# Tuning a nanobody against a bacterial carbonic anhydrase

The target is a bacterial carbonic anhydrase: MSHICQALVFRCIDFRLRPGERSDLLAGVGYPGDSYDLVSLAGSAKDILSDQPGEVAMIKKQISISLRLHQIKEVIILLHDNCGAYAIADAEAERQKQVADLAKIKEIINQEFPSLGVKSFIIQGTATGNLSLVPIS

The starting nanobody, numbered sequentially along its chain: QWQLVESGGGLVQAGGSLRLSCTASGFTEKPLAMGWYRQTAGNEREWVAFIKWDGIRSYADSVKGRFTISRDNAKNTVYLQMNSLKPEDTAVYYCAAGEYTSTVLKLYWGQGTPVTVSS

Here is the predicted structure of the unmutated complex.
């Protein structure tokens, strides 16, 4: 009852994404500040696509914990530009890879957790600090 | 073009109530979410309450049970009913609204309405 939240968010560990008052990025879609569960990992939820079964299982475990304990209704995947976990120097190539990965991540989550919605975004402006969200799905 | 107009702020004694309102205009579609932040002097703005298009509401821990957010979707207006006010609630309250532009999610801000809670 008192431990209900609507979303689990995956976001990168990158310190430039500091979510201070002026970069409360998800507030515009109804998830301000600390109103959601947060998993912060290098590459966000990218490891759900890993060839290593243990890495995949850990991402899925976080989703299942938030669903069971907090009755979340959706998973939000935030990737960001200029991402070290992608290690792609060309910005357009990075964006194309990230969009493709988000589609695969969404498919896996929809199949494993059919009761959950999935929303995907790419954070722009990491290098400049002028952060904004691009919706991908 | 996009405009958020707050009203209802003022001076009130501790234990009292105020109702803030915020009307959004100039939007081409209904906002995805609307809500309130507040800011005290020398501090960063902090979120207070938000309501999604589908009616789901979120409250900061410091205001749960005392504040209620509601929305009139036909008017693109949100209301913040603030009960059992404390001196710690003294702040400038800012309305905020979210909308997708063509390629970016934007959060829009009002000019703020001051609230002072005296002991």
């Amino acid at each position: 009852m008192s431990h209900i939240c609507q979303a689990l968010v995956f976001r990168c560990i990158d310190f430039r994404l500091r979510p201070g008052e002026r970069s409360d990025l998800l507030a515009g879609v109804g998830y301000p500040g600390d109103s959601y569960d947060l998993v912060s990992l290098a590459g966000s939820a990218k490891d759900i696509l890993s060839d290593q079964p243990g890495e995949v299982a850990m991402i899925k475990k976080q989703i299942s914990i938030s669903l069971r304990l907090h009755q979340i209704k959706e998973v939000i995947i935030l990737l960001h530009d200029n991402c070290g976990a992608y290690a792609i120097a060309d910005a357009e190539a990075e964006r194309q890879k990230q969009v493709a990965d988000l589609a695969k991540i969404k498919e896996i989550i929809n199949q494993e957790f059919p009761s959950l919605g999935v929303k995907s975004f790419i954070i722009q402006g990491t290098a400049t600090g002028n952060l904004s969200l691009v919706p991908i799905s | 073009q996009w405009q958020l107009v707050e009203s209802g702020g003022g001076l009130v004694q501790a234990g009292g109530s105020l109702r803030l309102s915020c009307t959004a205009s100039g939007f081409t579609e209904k906002p995805l979410a609307m809500g309130w932040y507040r800011q005290t002097a020398g501090n960063e703005r902090e979120w207070v309450a938000f309501i999604k298009w589908d009616g789901i509401r979120s409250y900061a821990d410091s205001v749960k049970g005392r504040f209620t957010i509601s929305r009139d979707n036909a008017k693109n207006t949100v209301y913040l009913q603030m009960n059992s006010l404390k001196p710690e609630d003294t702040a400038v309250y800012y309305c905020a609204a979210g909308e997708y532009t063509s390629t970016v999610l934007k959060l829009y801000w009002g000019q703020g309405t001051p609230v002072t809670v005296s002991s």

All structures and binding effects here come from computation, not from measurement.

1. Problem: What is the predicted effect of F50→W on binding? Solution: Strongly negative. In the starting design, our first reference, F50 of CDR2 rests against target A27 and P32. With tryptophan, the nanobody has no reliable modelled position on the target. This nonpolar patch probably suits a phenyl ring better than the larger indole, and F50 stays.

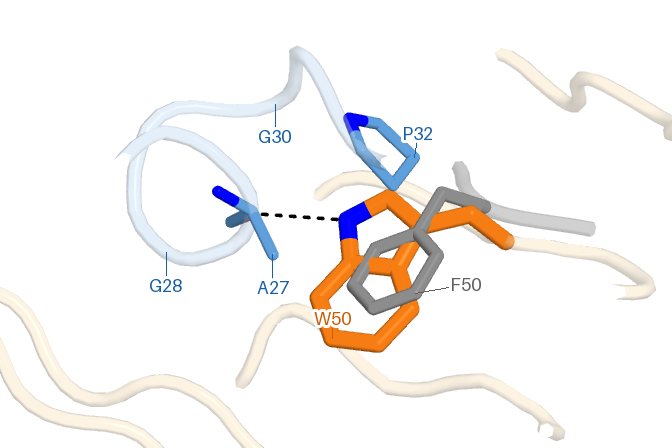
F50→W near target A27, G28, G30 and P32, with the old side chain gray, the new one orange and target residues blue. Dashes in these pictures mark polar contacts in a single prediction; the text goes by what most predictions agree on, which may be fewer bonds.

2. Problem: Does S58→N weaken or strengthen the modelled grip? Solution: It strengthens it. Serine at this CDR2 position only grazes target G30 and S35. Asparagine hydrogen-bonds to the G30 backbone and lies against target Y31 and S35. Its longer polar reach plausibly explains the gain, though nearby contacts also shift: binder I56 meets target K73, while binder K52 loses its hydrogen bond to Y31. This mutant becomes the reference.

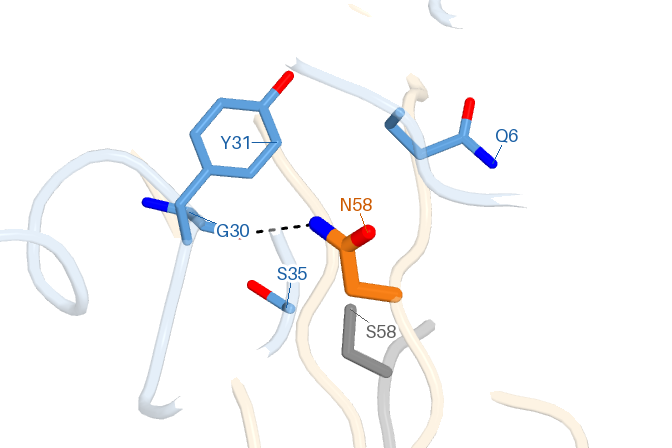
S58→N beside target Q6, G30, Y31 and S35.

3. Problem: Is it correct that L105→P is predicted to outperform the reference? Solution: No, it underperforms badly. L105 in CDR3 touches target V29 and L133 and makes a backbone hydrogen bond with L133. The mutant yields no dependable complex. Proline lacks an amide hydrogen and constrains the chain, so it may disrupt that pairing.

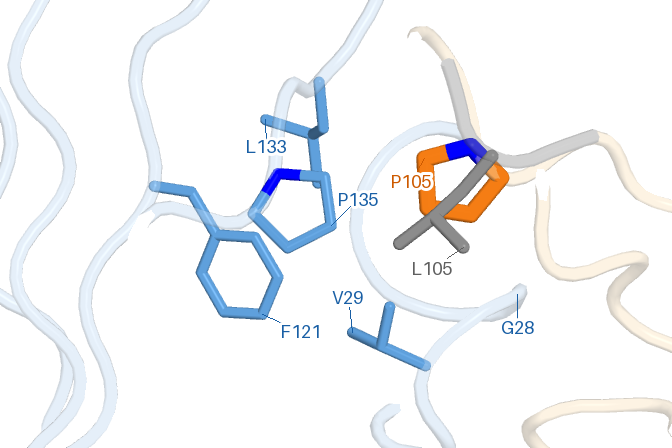
L105→P with target G28, V29, F121, L133 and P135.

4. Problem: If N58→G were the only change, would predicted binding stay the same? Solution: No, it would fall sharply. Glycine removes the CDR2 side chain that bonds to target G30 and contacts Y31 and S35, and no convincing binding mode emerges. Lost contacts and a looser backbone could both contribute.

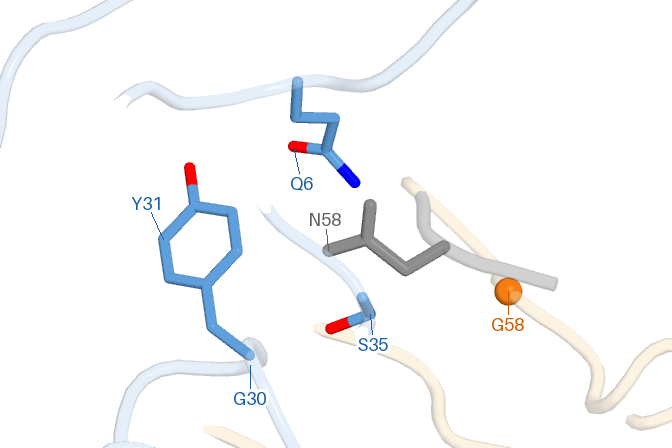
N58→G beside target Q6, G30, Y31 and S35.

5. Problem: What is the computed effect of G98→A on binding? Solution: Negative, by a wide margin. G98 in CDR3 just brushes target G28, and the mutant cannot be placed with confidence. So light a contact explains little. There may be no room for a methyl group, or the loop may need a bend that glycine allows.

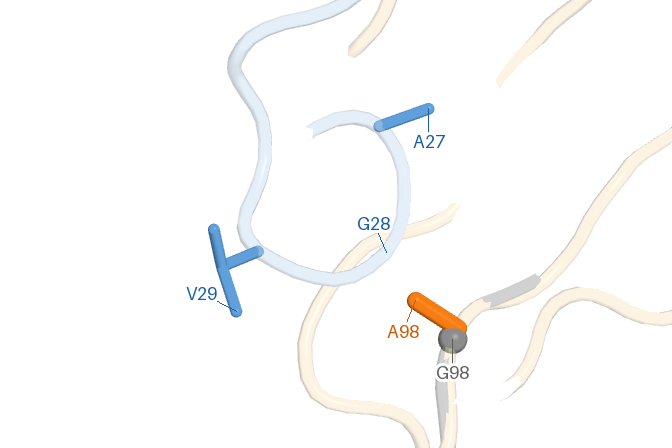
G98→A laid onto the reference's pose, near target A27, G28 and V29.

6. Problem: Should we expect A33→Y to weaken or strengthen the grip? Solution: To weaken it greatly. The methyl group of A33, in CDR1, sits against target V29. Tyrosine gives no trustworthy bound structure, which suggests that this close approach cannot accommodate a large ring.

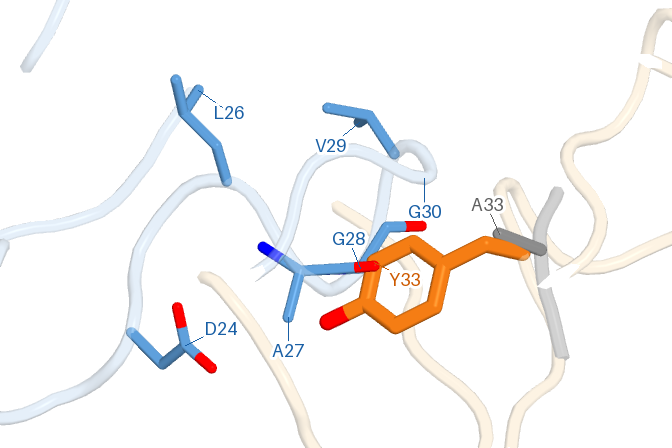
A33→Y overlaid on the reference's pose, with target D24 and L26 through G30.

7. Problem: Is it fair to say that F50→K beats the reference in predicted binding? Solution: No, it falls far short. A flexible, charged chain replaces the CDR2 ring that covers target A27 and P32, leaving the binding geometry uncertain. Together with the tryptophan result, this suggests that both shape and nonpolar character matter here.

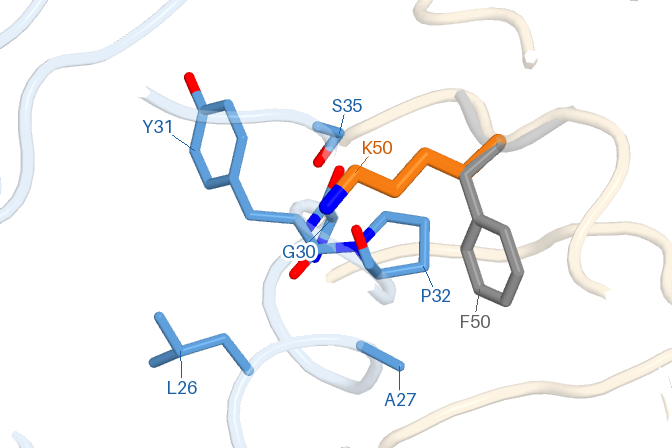
F50→K set onto the reference's pose, among target residues including A27, G30, Y31 and P32.

8. Problem: With R57→N/V104→Y as the only differences, would computed binding hold steady? Solution: No, it would drop steeply. In the reference, R57 of CDR2 skims target Q6, and V104 of CDR3 lightly meets target Q124, S132, L133 and V134. The mutant has no reliable docked arrangement. Tyrosine might crowd those strands, but the two mutations cannot be judged separately, and neither is kept.

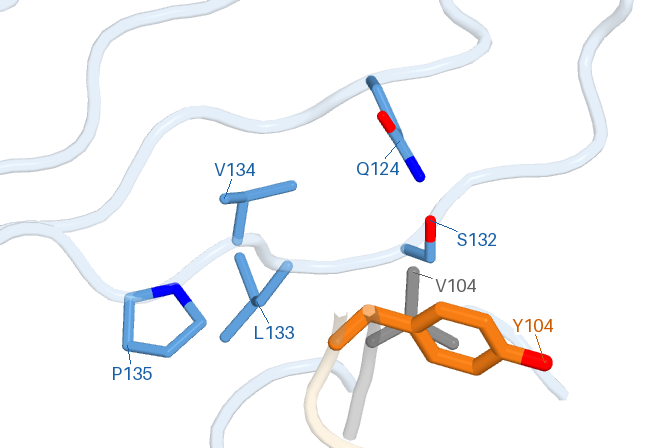
V104→Y alongside target Q124 and S132 through P135.

9. Problem: What is the predicted effect of T103→G? Solution: Positive. Before and after, this CDR3 residue hardly touches target L133, V134 and P135, so its own contacts don't explain the gain. Elsewhere, binder F50 picks up target G30 and binder Y100 picks up target F121. Glycine may let the loop settle more comfortably. The reference now carries S58→N/T103→G.

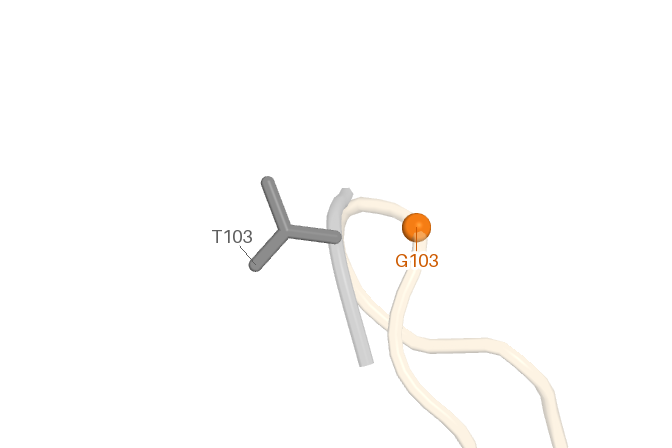
T103→G, with no target residue near enough to be drawn.

10. Problem: Does L105→S loosen or tighten the modelled hold? Solution: It loosens it considerably. Serine still touches target L133 and finds a hydrogen bond to the target's L25 backbone. However, leucine's contacts with target G28 and V29 disappear, along with the backbone bond to L133. Binder F50 also loses target A27, and binder Y100 loses target F121. One new polar bond seems a poor trade for a hydrophobic anchor.

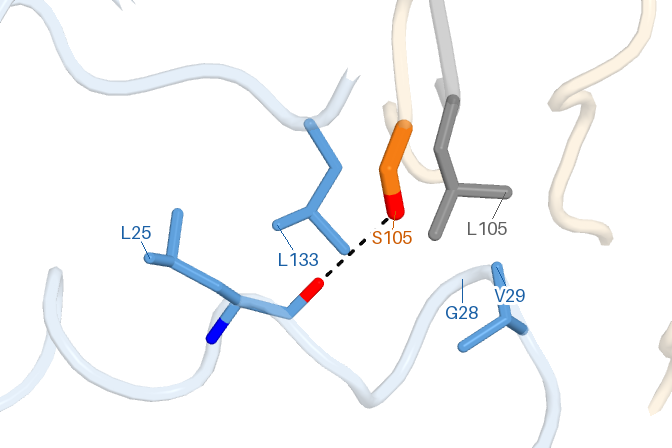
L105→S among target L25, G28, V29 and L133.

11. Problem: Is it correct that K30→S/L105→I outperforms the reference in computed binding? Solution: Correct, it does. Binder position 30, in CDR1, has no lasting target contact with either side chain. I105 preserves leucine's contacts and backbone bond and adds target P135. Binder V104 now settles against target S132, although binder Y100 leaves target F121. The branched isoleucine may fit better, but neither mutation is tested alone. Both enter the reference.

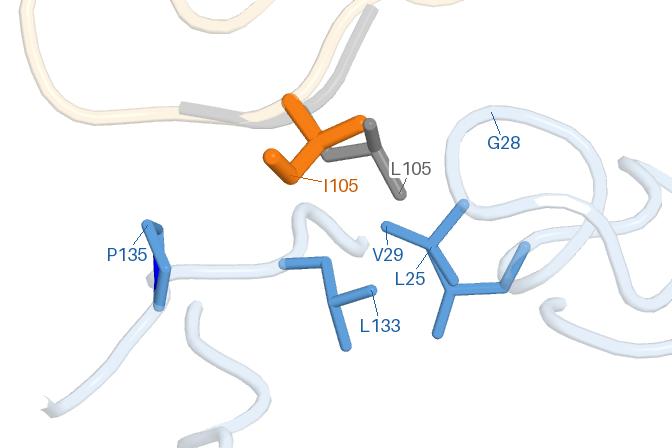
L105→I among target L25, G28, V29, L133 and P135.

12. Problem: If A33→G were the sole difference, would predicted binding be unchanged? Solution: No, it would decrease greatly. Glycine gives up alanine's contact with target V29. It gains a backbone hydrogen bond to target G28, and binder L32 now meets V29, but these apparently cannot replace the methyl group's fit or its restraint on the loop.

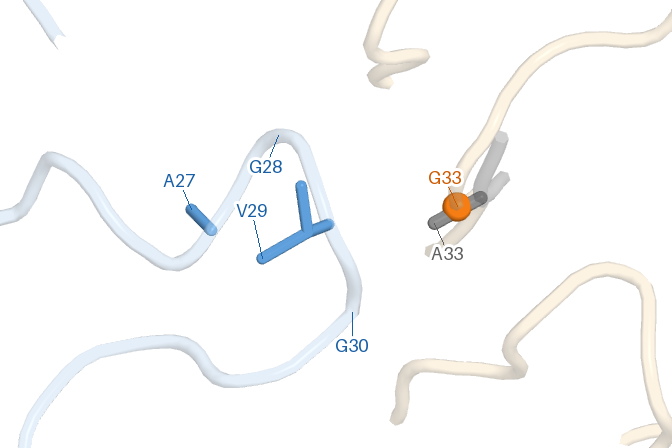
A33→G next to target A27, G28, V29 and G30.

13. Problem: What is the expected effect of K52→R/I56→V? Solution: Negative. Both mutations lie in CDR2. Arginine retains the salt bridge to target E74, but trades contacts with target G30 and Y31 for V29 and sits near the positively charged target K119. The shorter valine keeps target Q6 and loses K73. Repulsion, reduced packing or both could be responsible.

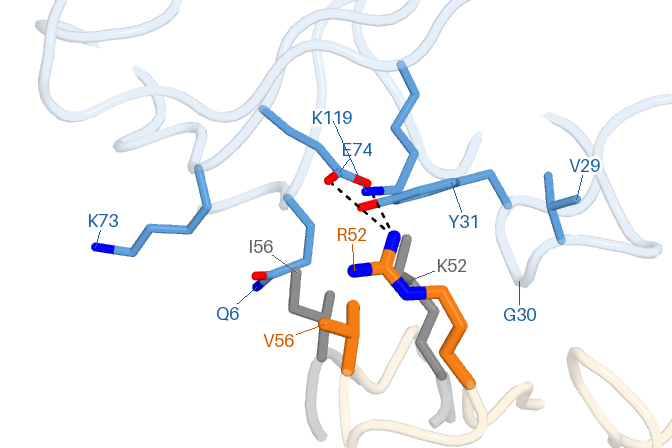
K52→R/I56→V with target Q6, V29, G30, Y31, K73, E74 and K119.

14. Problem: Does A33→P/I56→V weaken or strengthen the predicted grip? Solution: It weakens it severely. Proline still touches target V29, while valine again loses target K73. Binder F50 and N58 lose target G30 and Y31 respectively, although binder K52 bonds to Y31 and binder W53 reaches V29. Proline may reshape CDR1 and shift its neighbours, but its share of the loss is not isolated.

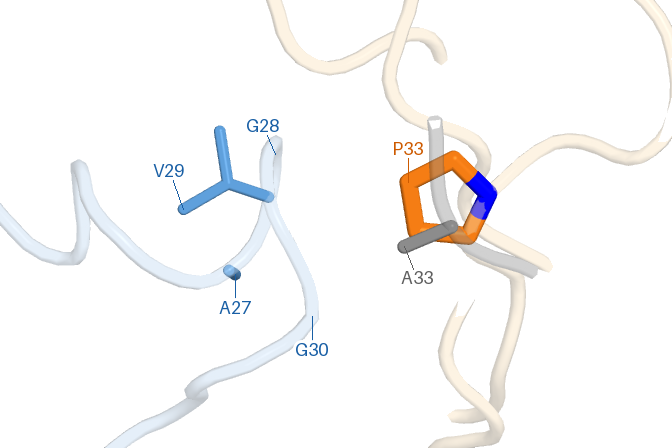
A33→P next to target A27, G28, V29 and G30.

15. Problem: Is it true that N58→S surpasses the reference in modelled binding? Solution: No, it underperforms. Restoring serine removes the hydrogen bond to target G30 and leaves only glancing contacts with G30 and S35. Binder K52 regains its bond to target Y31, but binder F50 and I56 lose target G30 and K73 respectively. This supports the idea that asparagine's reach matters, and N58 stays.

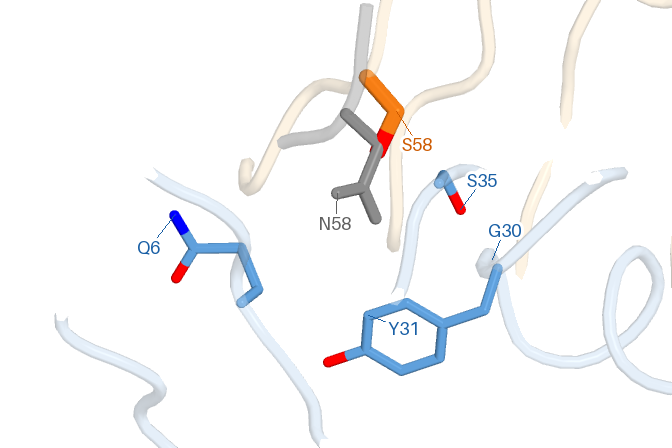
N58→S beside target Q6, G30, Y31 and S35.

The best design overall carries K30→S/S58→N/T103→G/L105→I. Its predicted binding is far better than that of the start, and its interface is modelled with confidence.

Its sequence: QWQLVESGGGLVQAGGSLRLSCTASGFTESPLAMGWYRQTAGNEREWVAFIKWDGIRNYADSVKGRFTISRDNAKNTVYLQMNSLKPEDTAVYYCAAGEYTSGVIKLYWGQGTPVTVSS

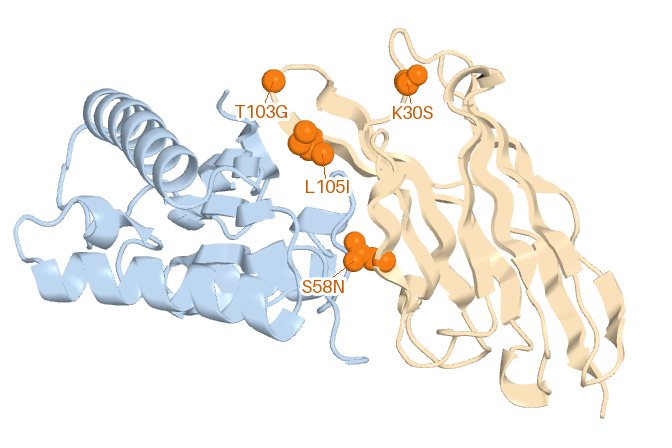
The whole final complex, with the target pale blue, the binder pale orange and side chains that differ from the start as orange spheres.

So what does this target want from a binder? The predictions favor close coverage of the target stretch from A27 to S35. On the binder, that means a small alanine at 33 against target V29, a phenyl ring at 50 over target A27, G30 and P32, and an asparagine at 58 that reaches the target's G30 backbone. Binder K52 supplies a salt bridge to target E74, and binder I56 spans target Q6 and K73.

In CDR3, the predictions favor a branched hydrophobic residue at 105 that bridges target V29 and L133 while pairing with the L133 backbone, along with glycines at 98 and 103. Binder Y37, W47, Y100 and L107 also make contacts, though no mutant tests them.

The predictions argue against tyrosine or glycine at binder position 33, tryptophan or lysine at 50, glycine or serine at 58, alanine at 98, and proline or serine at 105. R57→N/V104→Y, K52→R/I56→V and A33→P/I56→V are also best avoided, though the evidence against them applies only to the pairs.